The target was an S1 RNA-binding domain-containing protein from Bhargavaea beijingensis, possibly just one domain of it: MLSPAQEEEKKRLAEERKRQPKERKRSAKKLADLKPGTRVKGKVRRLQPYGAFVDVGAEKDGLVHISKMAPVRVNDPGEIVQPGDTVAVWIESVDPSASKITLTMIGPEENEKSGSRRG

The starting binder was a nanobody (VHH): QVQLVESGGGLVQAGGSLRLSCAASGYNISDSLNGWFRQAPGKEREGVAAMTGSRGRQLYADSVKGRFTISRDKGKNTVYLQMDSLKPEDTATYYCAALGTDVEESERDQWGQGTQVTVSS

Co-folded model of the target and the binder:
């Protein structure tokens, strides 16, 4: 049960959100604010045969494709993660027009970069 | 600050065994995907084995399945790679890695410096 002061604060916050639409709806980052190459923490929301959907604090969940979940072959995303798990992922790409965030659990490797320029 | 230190490499005859260790500090190995990679001279680095942090499931590359076993000791915060029935083709520098560590600790996956494994025929 909310006090009168709590009700008035809730109403003020709702009006503020109308003046700043959508980017504050879930305290979520807008897709345009996401930077490819950044490592973020996320929560696994659901699994599909082709990968895992992860909430990274943005307006939309991102997708980690099954080929990007481990450095060895993975037959089922449930071998790596389950819904509710907290994972660190890299933002691989963001397509704001399609509202898609592509994620990877296999990030850039500083040591390999210096040693693998020919490969 | 995350650190990974590999040990246990060396020279071994074909058919022999080695056990690699990866002592981790600065994070809990149960909080990340831990993996072993290897790189031979002139070849691309390849994944060898992985262990999921929360579930403890083991995954292996086809080339080592049945011969290598990844394991861990949570009390020592250490990941292991038991390598049996070694072949000359397994000769490489072996690296352990922590994938999916906490963002605050690193902007990149964390890697050890590597330990050399040489299998002679």
């Amino acid at each position: 049960m909310l006090s009168p002061a709590q009700e008035e604060e809730k109403k003020r916050l709702a009006e503020e959100r109308k003046r700043q639409p959508k980017e504050r709806k879930r305290s979520a980052k807008k897709l345009a604010d996401l930077k490819p190459g950044t490592r973020v923490k996320g929560k696994v929301r659901r699994l599909q045969p082709y990968g895992a959907f992860v909430d990274v604090g943005a307006e939309k969940d991102g997708l980690v494709h099954i080929s990007k979940m481990a450095p060895v072959r993975v037959n089922d995303p449930g071998e790596i993660v389950q819904p509710g798990d907290t994972v660190a992922v890299w933002i691989e790409s963001v397509d704001p027009s399609a509202s898609k965030i592509t994620l990877t659990m296999i990030g850039p490797e500083e040591n390999e970069k210096s040693g693998s320029r020919r490969g | 600050q995350v650190q990974l230190v590999e040990s246990g490499g060396g020279l071994v005859q074909a058919g022999g065994s080695l056990r690699l260790s990866c002592a981790a500090s600065g994070y809990n190995i149960s909080d990340s995907l831990n993996g072993w990679f290897r790189q031979a001279p002139g070849k691309e680095r390849e994944g060898v084995a992985a262990m999921t942090g929360s579930r403890g499931r083991q995954l292996y590359a086809d080339s080592v399945k049945g011969r290598f076993t990844i394991s861990r000791d949570k009390g020592k915060n250490t990941v292991y790679l038991q390598m049996d029935s070694l072949k000359p083709e397994d000769t490489a520098t072996y690296y352990c890695a922590a994938l999916g560590t906490d963002v605050e600790e690193s902007e990149r996956d964390q890697w050890g410096q590597g330990t050399q494994v040489t299998v002679s025929s």

The site on the target spanned strand residues R39, D85, T86 and A88 to W90, helical residues E79 and I80, and loop residues M69 to N75, V81, Q82 and M105 to E110. Numbering is sequential along each chain rather than by an antibody scheme.

All structures and binding effects here were inferred by computation, not observed. Each round modified the baseline, meaning the best design so far. The first baseline was the starting nanobody, which could not be placed reliably on the target.

## Round 1

Replacing L to V at position 33 in CDR1, along with T to V at 52 and L to E at 59 in CDR2, lowered predicted affinity. Neither version had a trustworthy placement, so contacts could not explain the drop. The baseline stayed.

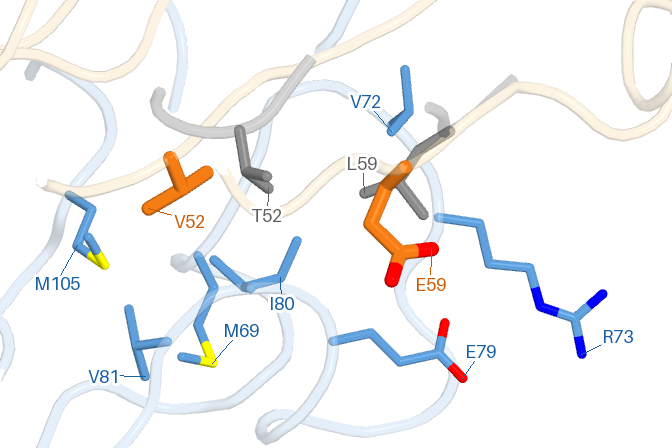
L59E and T52V near target V72, R73, E79, I80 and M105, with old side chains gray, new ones orange and target residues blue. Throughout, dashed lines are the polar contacts of just the one model drawn; the discussion ignores those that don't recur across predictions.

## Round 2

T to D at position 101, S to W at 106 and D to F at 109, all in CDR3, were expected to hurt. The added aromatic bulk produced no dependable binding mode, and the set was dropped.

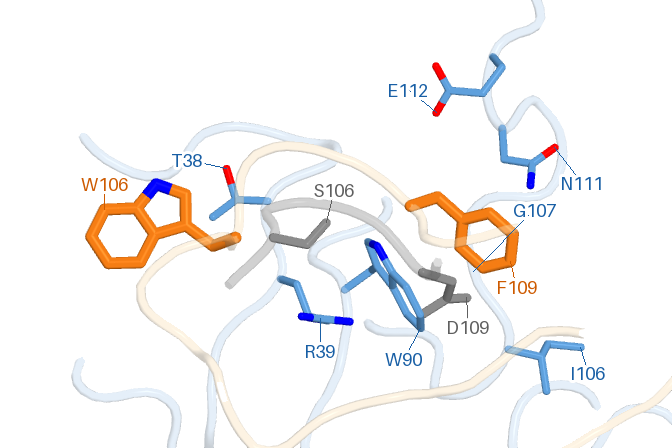
D109F and S106W near target R39, W90, I106 and G107, with the old binder laid onto the new pose.

## Round 3

With T to M at position 52, R to D at 55 (CDR2) and D to E at 109, predicted affinity decreased. The set included a charge reversal, but with docking still uncertain, no replacement could be singled out. None was kept.

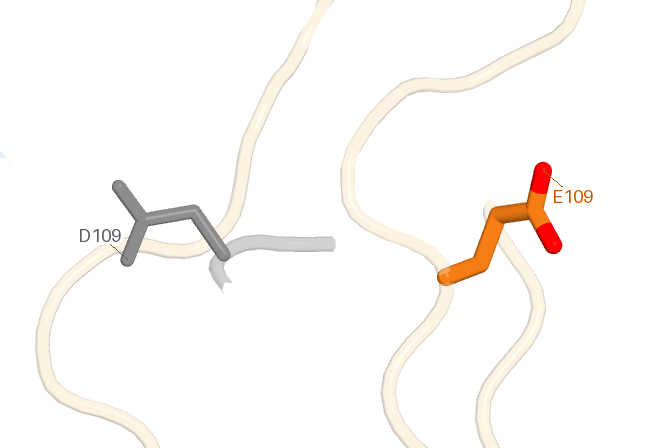
D109E, with the old binder laid onto the new pose and no target residue close enough to draw.

## Round 4

R to Y at position 108 in CDR3 was predicted to impair binding on its own. Trading a positive charge for an aromatic ring left the pose unresolved, and the arginine stayed.

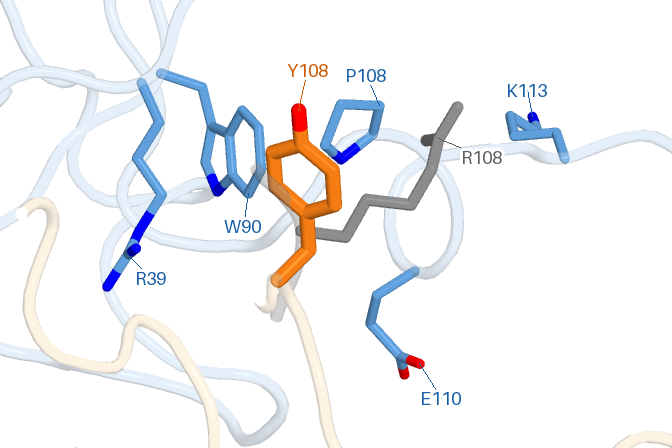
R108Y near target R39, W90, P108 and E110.

## Round 5

A variant with R to L at position 55, V to E at 103 (CDR3) and D to L at 109 was less likely to bind, by the model. It offered no reliable contacts to interpret and was set aside.

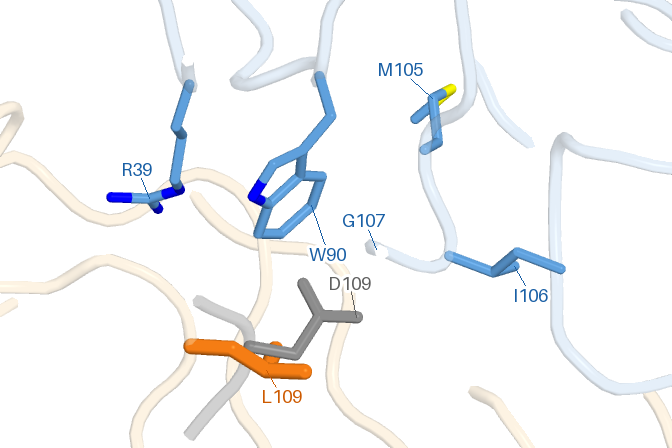
D109L near target R39, W90 and M105 to G107.

## Round 6

S to L at position 54 and R to L at 57 in CDR2, with V to T at 103, left predicted affinity about the same. A more hydrophobic CDR2 did not settle the placement, and the baseline was retained.

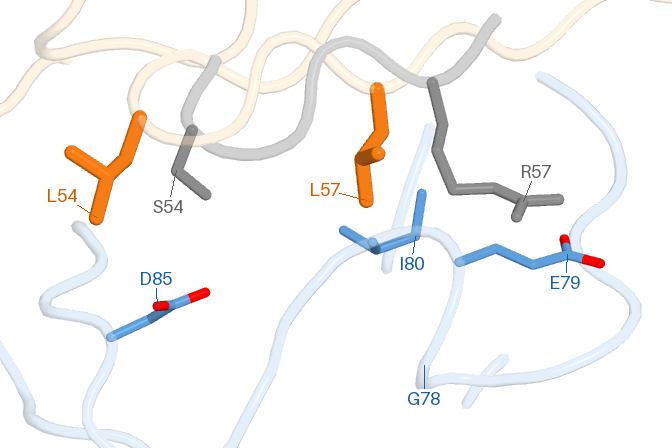
R57L and S54L near target G78, E79, I80 and D85.

## Round 7

Predicted affinity was lower after A to P at position 50 in CDR2, S to A at 106 and R to T at 108. With the complex still poorly defined, the cause was unclear, and the starting sequence remained the baseline.

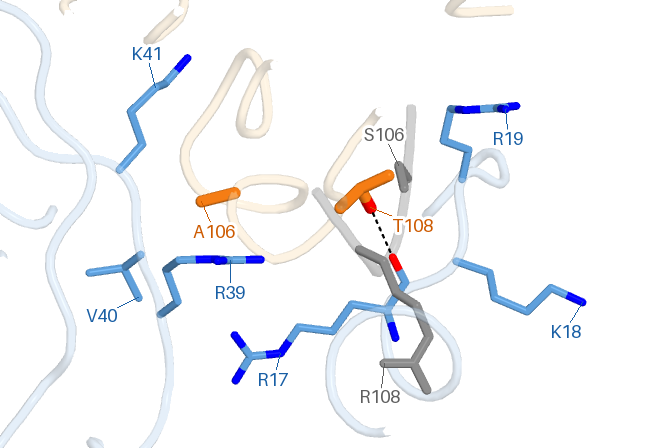
R108T and S106A near target R17 to R19 and R39 to K41, with the old binder laid onto the new pose.

## Round 8

G to N at position 100 and T to L at 101, both in CDR3, were predicted to improve binding, and both were kept.

The nanobody now had a credible pose. N100 lay against target A88 and hydrogen bonded to its backbone, while the backbone of L101 hydrogen bonded to target R39. Unlike glycine, asparagine has a side-chain amide that can pair with exposed backbone on a strand, which may have anchored the loop. The two replacements were not tested separately.

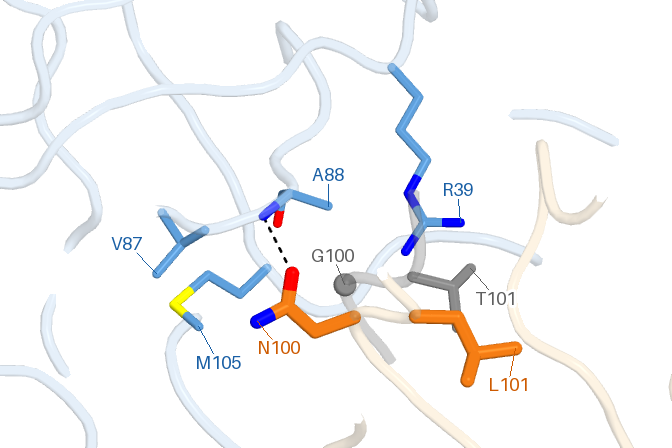
G100N and T101L beside target R39, V87, A88 and M105.

## Round 9

Predicted affinity fell sharply with A to K at position 50 and, in CDR3, L to M at 99 and D to S at 102.

In the baseline, A50 and L99 both rested on target P71, and D102 formed a salt bridge with target K41. The variant lost its defined pose altogether. A long, charged lysine may have fitted poorly against the proline ring, and serine could not preserve the charge pair, but their shares were unknown. The set was discarded.

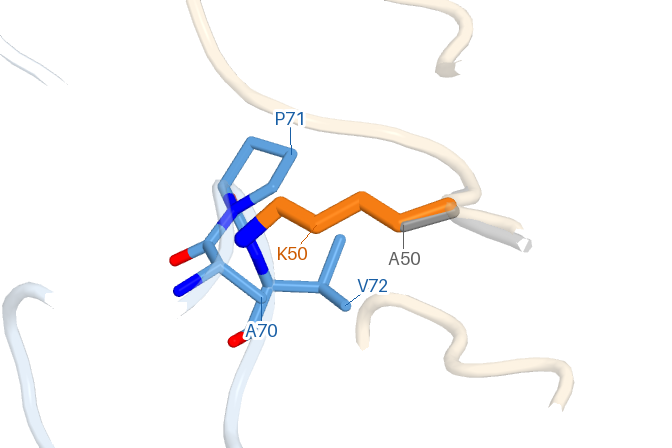
A50K near target A70, P71 and V72, with the variant laid onto the earlier design's pose.

## Round 10

V to P at position 103 increased predicted affinity and entered the baseline.

The valine had made no consistent contact, whereas the proline sat against target R39, V40, K41 and A88. As a lone replacement, it could take the credit. Its compact ring probably suited this strand surface, and its restricted backbone may have steadied CDR3.

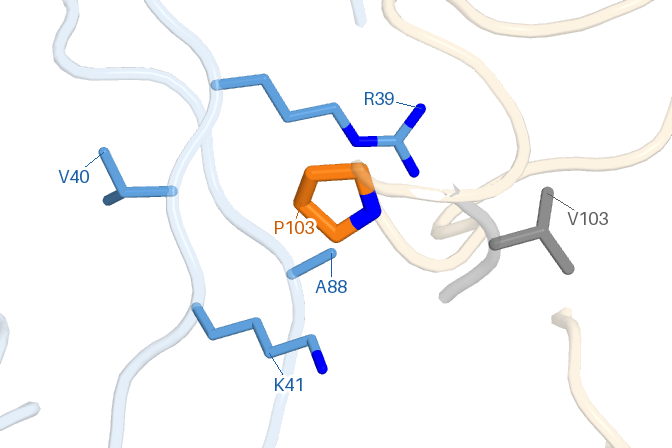
V103P against target R39, V40, K41 and A88, with the old binder laid onto the new pose.

## Round 11

E to V at position 105 and S to A at 106, both in CDR3, were expected to help and were carried forward.

Neither old residue had engaged the target consistently, and V105 did not either. A106 gained a hydrogen bond from its backbone to target R39. Since that bond did not use the side chain, a change in loop shape was a plausible explanation. The alanine had also appeared in the unfavorable round 7 set, so it was no guarantee of a gain.

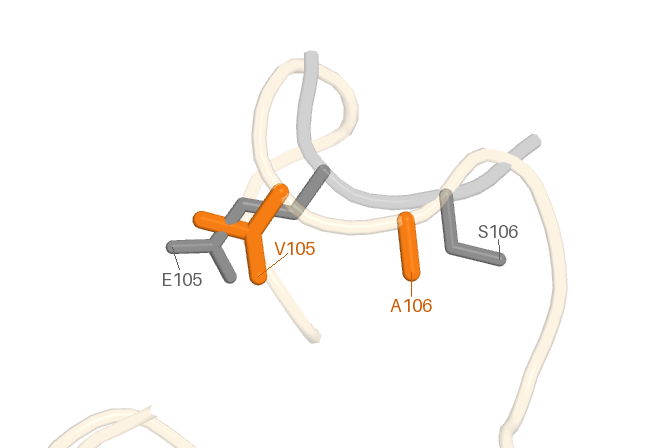
S106A and E105V, with no target residue close enough to draw.

## Round 12

R to S at position 57, D to S at 102 and R to Y at 108 together made the nanobody less likely to bind, by the model.

Each removed a salt bridge: R57 with target E79, D102 with target K41, and R108 with target E109. In exchange, S57 hydrogen bonded to the backbone of target E79, Y108 leaned on target R39 and W90, and S102 only grazed the surface. P103 also lost its contact with target R39. The new contacts apparently did not repay the combined losses, and the baseline stayed.

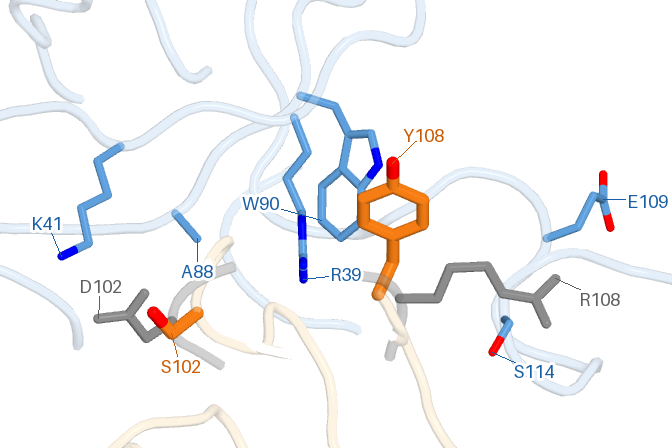
R108Y and D102S near target R39, K41, A88, W90 and E109.

## Round 13

R to K at position 55 with P to W at 103 was expected to hurt badly.

R55 had lain against target Q82 and formed a salt bridge with target D85. Lysine kept the charge but made no lasting contact, perhaps for lack of arginine's reach and broad guanidinium group. W103 still touched target K41 but gave up the proline's contacts with target R39 and A88. Either loss could have dominated, and neither replacement was kept.

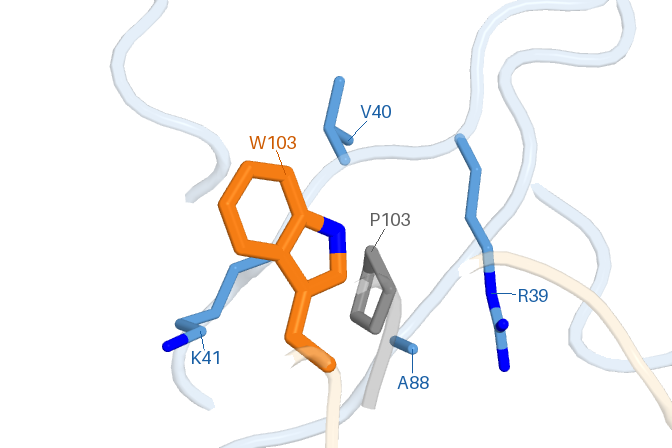
P103W near target R39, V40, K41 and A88.

## Round 14

E to P at position 107 in CDR3 made little difference to predicted affinity.

The glutamate had only brushed target R39 and W90, while the proline's backbone hydrogen bonded to target R39. Elsewhere, R55 gained a hydrogen bond to the backbone of target I80, and framework W111 lost contact with target E110. These changes may have offset one another. The baseline was unchanged.

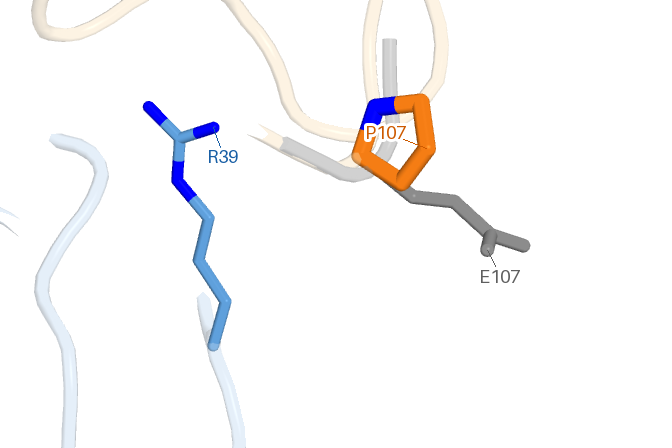
E107P beside target R39.

## Round 15

Predicted affinity was higher with E to Y at position 104, R to Y at 108 and D to A at 109, and this CDR3 set became the baseline.

The pose shifted. Y108 gave up the arginine's salt bridge with target E109 and lay along target P108, E109 and E110. D109 had hydrogen bonded to the backbone of target G107, whereas A109 paired backbone to backbone with target P108. Y104, like the glutamate before it, had no persistent contact.

Elsewhere, L99 gained a backbone pairing with target G107, the N100 backbone bonded to target R39, and R55 settled against target D85. Contacts between L33 and target A70 and between R55 and target Q82 disappeared, as did the salt bridge from D62 to target R73.

Removing acidic side chains may have eased the approach to the target's acidic loop. Given rounds 4 and 12, any benefit from Y108 seemed to depend on its surroundings.

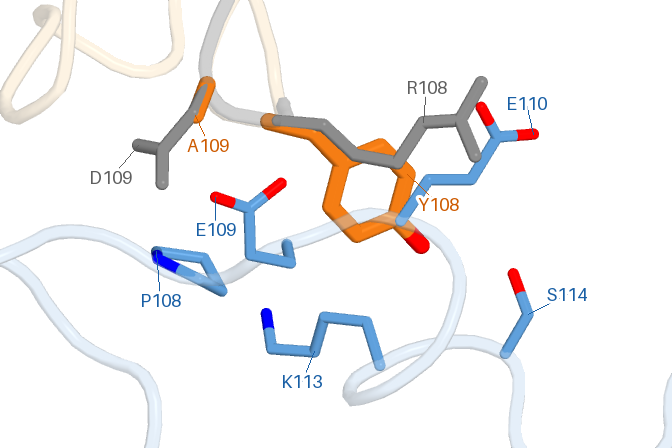
R108Y and D109A beside target P108, E109 and E110, with the old binder laid onto the new pose.

## Round 16

T to L at position 52, R to S at 57 and E to P at 107 were predicted to improve binding, and all were adopted.

T52 had touched target I80, and the larger, nonpolar L52 reached target M105 as well. R57, by now only skimming the target around E79, became a serine that nestled against target I80 and hydrogen bonded to its backbone. Position 107 stayed peripheral. R55 regained target Q82, while L59 lost target V72.

A closer fit around target I80 was the likeliest explanation. Unlike in round 12, R57 had no salt bridge to lose. The valine and methionine tried at 52 came in unfavorable sets without a reliable pose, so they were no fair comparison with leucine.

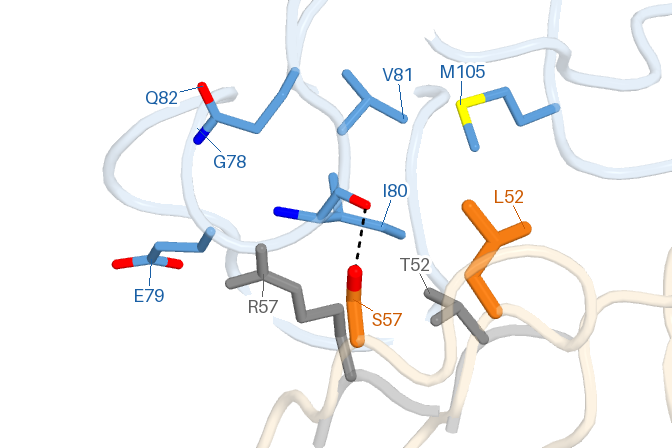
R57S and T52L near target E79, I80, Q82 and M105.

## Round 17

S to G at position 54 with L to P at 99 caused a large decrease in predicted affinity.

S54 had made only glancing contact with target T86, and glycine lost that. L99 had rested on target P71 and paired with the backbone of target G107, whereas P99 lay against target R39 and W90 in a shifted pose. Hydrogen bonds from D31 and N100 to target R39 vanished, as did the contact between L52 and target M105, although L59 regained target V72.

Proline lacks a backbone NH and constrains the chain, so it may have disrupted the base of CDR3, though it was not tested alone. The pair was rejected.

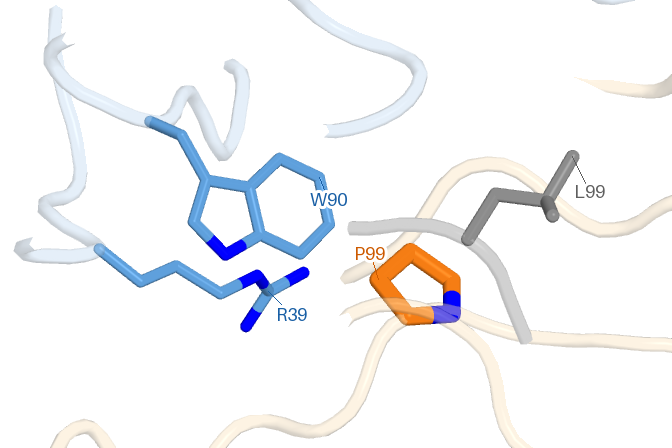
L99P near target R39 and W90, with the old binder laid onto the new pose.

## The resulting design

The best design came from round 16: QVQLVESGGGLVQAGGSLRLSCAASGYNISDSLNGWFRQAPGKEREGVAAMLGSRGSQLYADSVKGRFTISRDKGKNTVYLQMDSLKPEDTATYYCAALNLDPYVAPYAQWGQGTQVTVSS

It combined the replacements from rounds 8, 10, 11, 15 and 16, with a confidently modelled interface and far higher predicted affinity than the start.

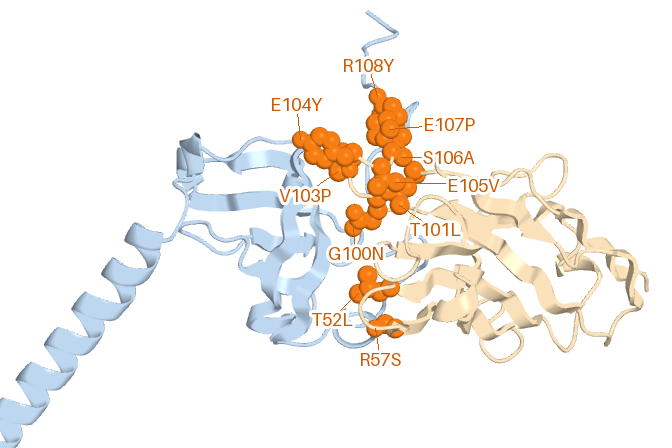
The whole final complex, with the target pale blue, the binder pale orange and side chains that differ from the start shown as orange spheres.

## What the predictions favored

On the target's strands, the predictions favored a small amide and a compact ring in CDR3. N100 hydrogen bonded to target R39 and W90 and to the backbones of target A88 and M105. P103 sat against target R39 and W90, while the backbones of D31 and L101 also bonded to that arginine.

The target's nonpolar spots took hydrophobic partners: F37, A50 and L99 on target P71, L52 on target I80 and M105, and L59 on target V74 and I80. Beside them, a small hydroxyl at 57 reached the backbone of target I80, and arginine at 55 paired with target D85.

Along target G107 to E110, the favored arrangement was backbone pairing from L99 and A109, with aromatic contacts from Y108 and W111.

The predictions argued against lysine at 50 or 55, proline at 99, serine at 102 and tryptophan at 103, although each was tested only alongside other replacements. Serine at 57 and tyrosine at 108 were favored only in particular combinations, so each needs checking in the pose it will occupy.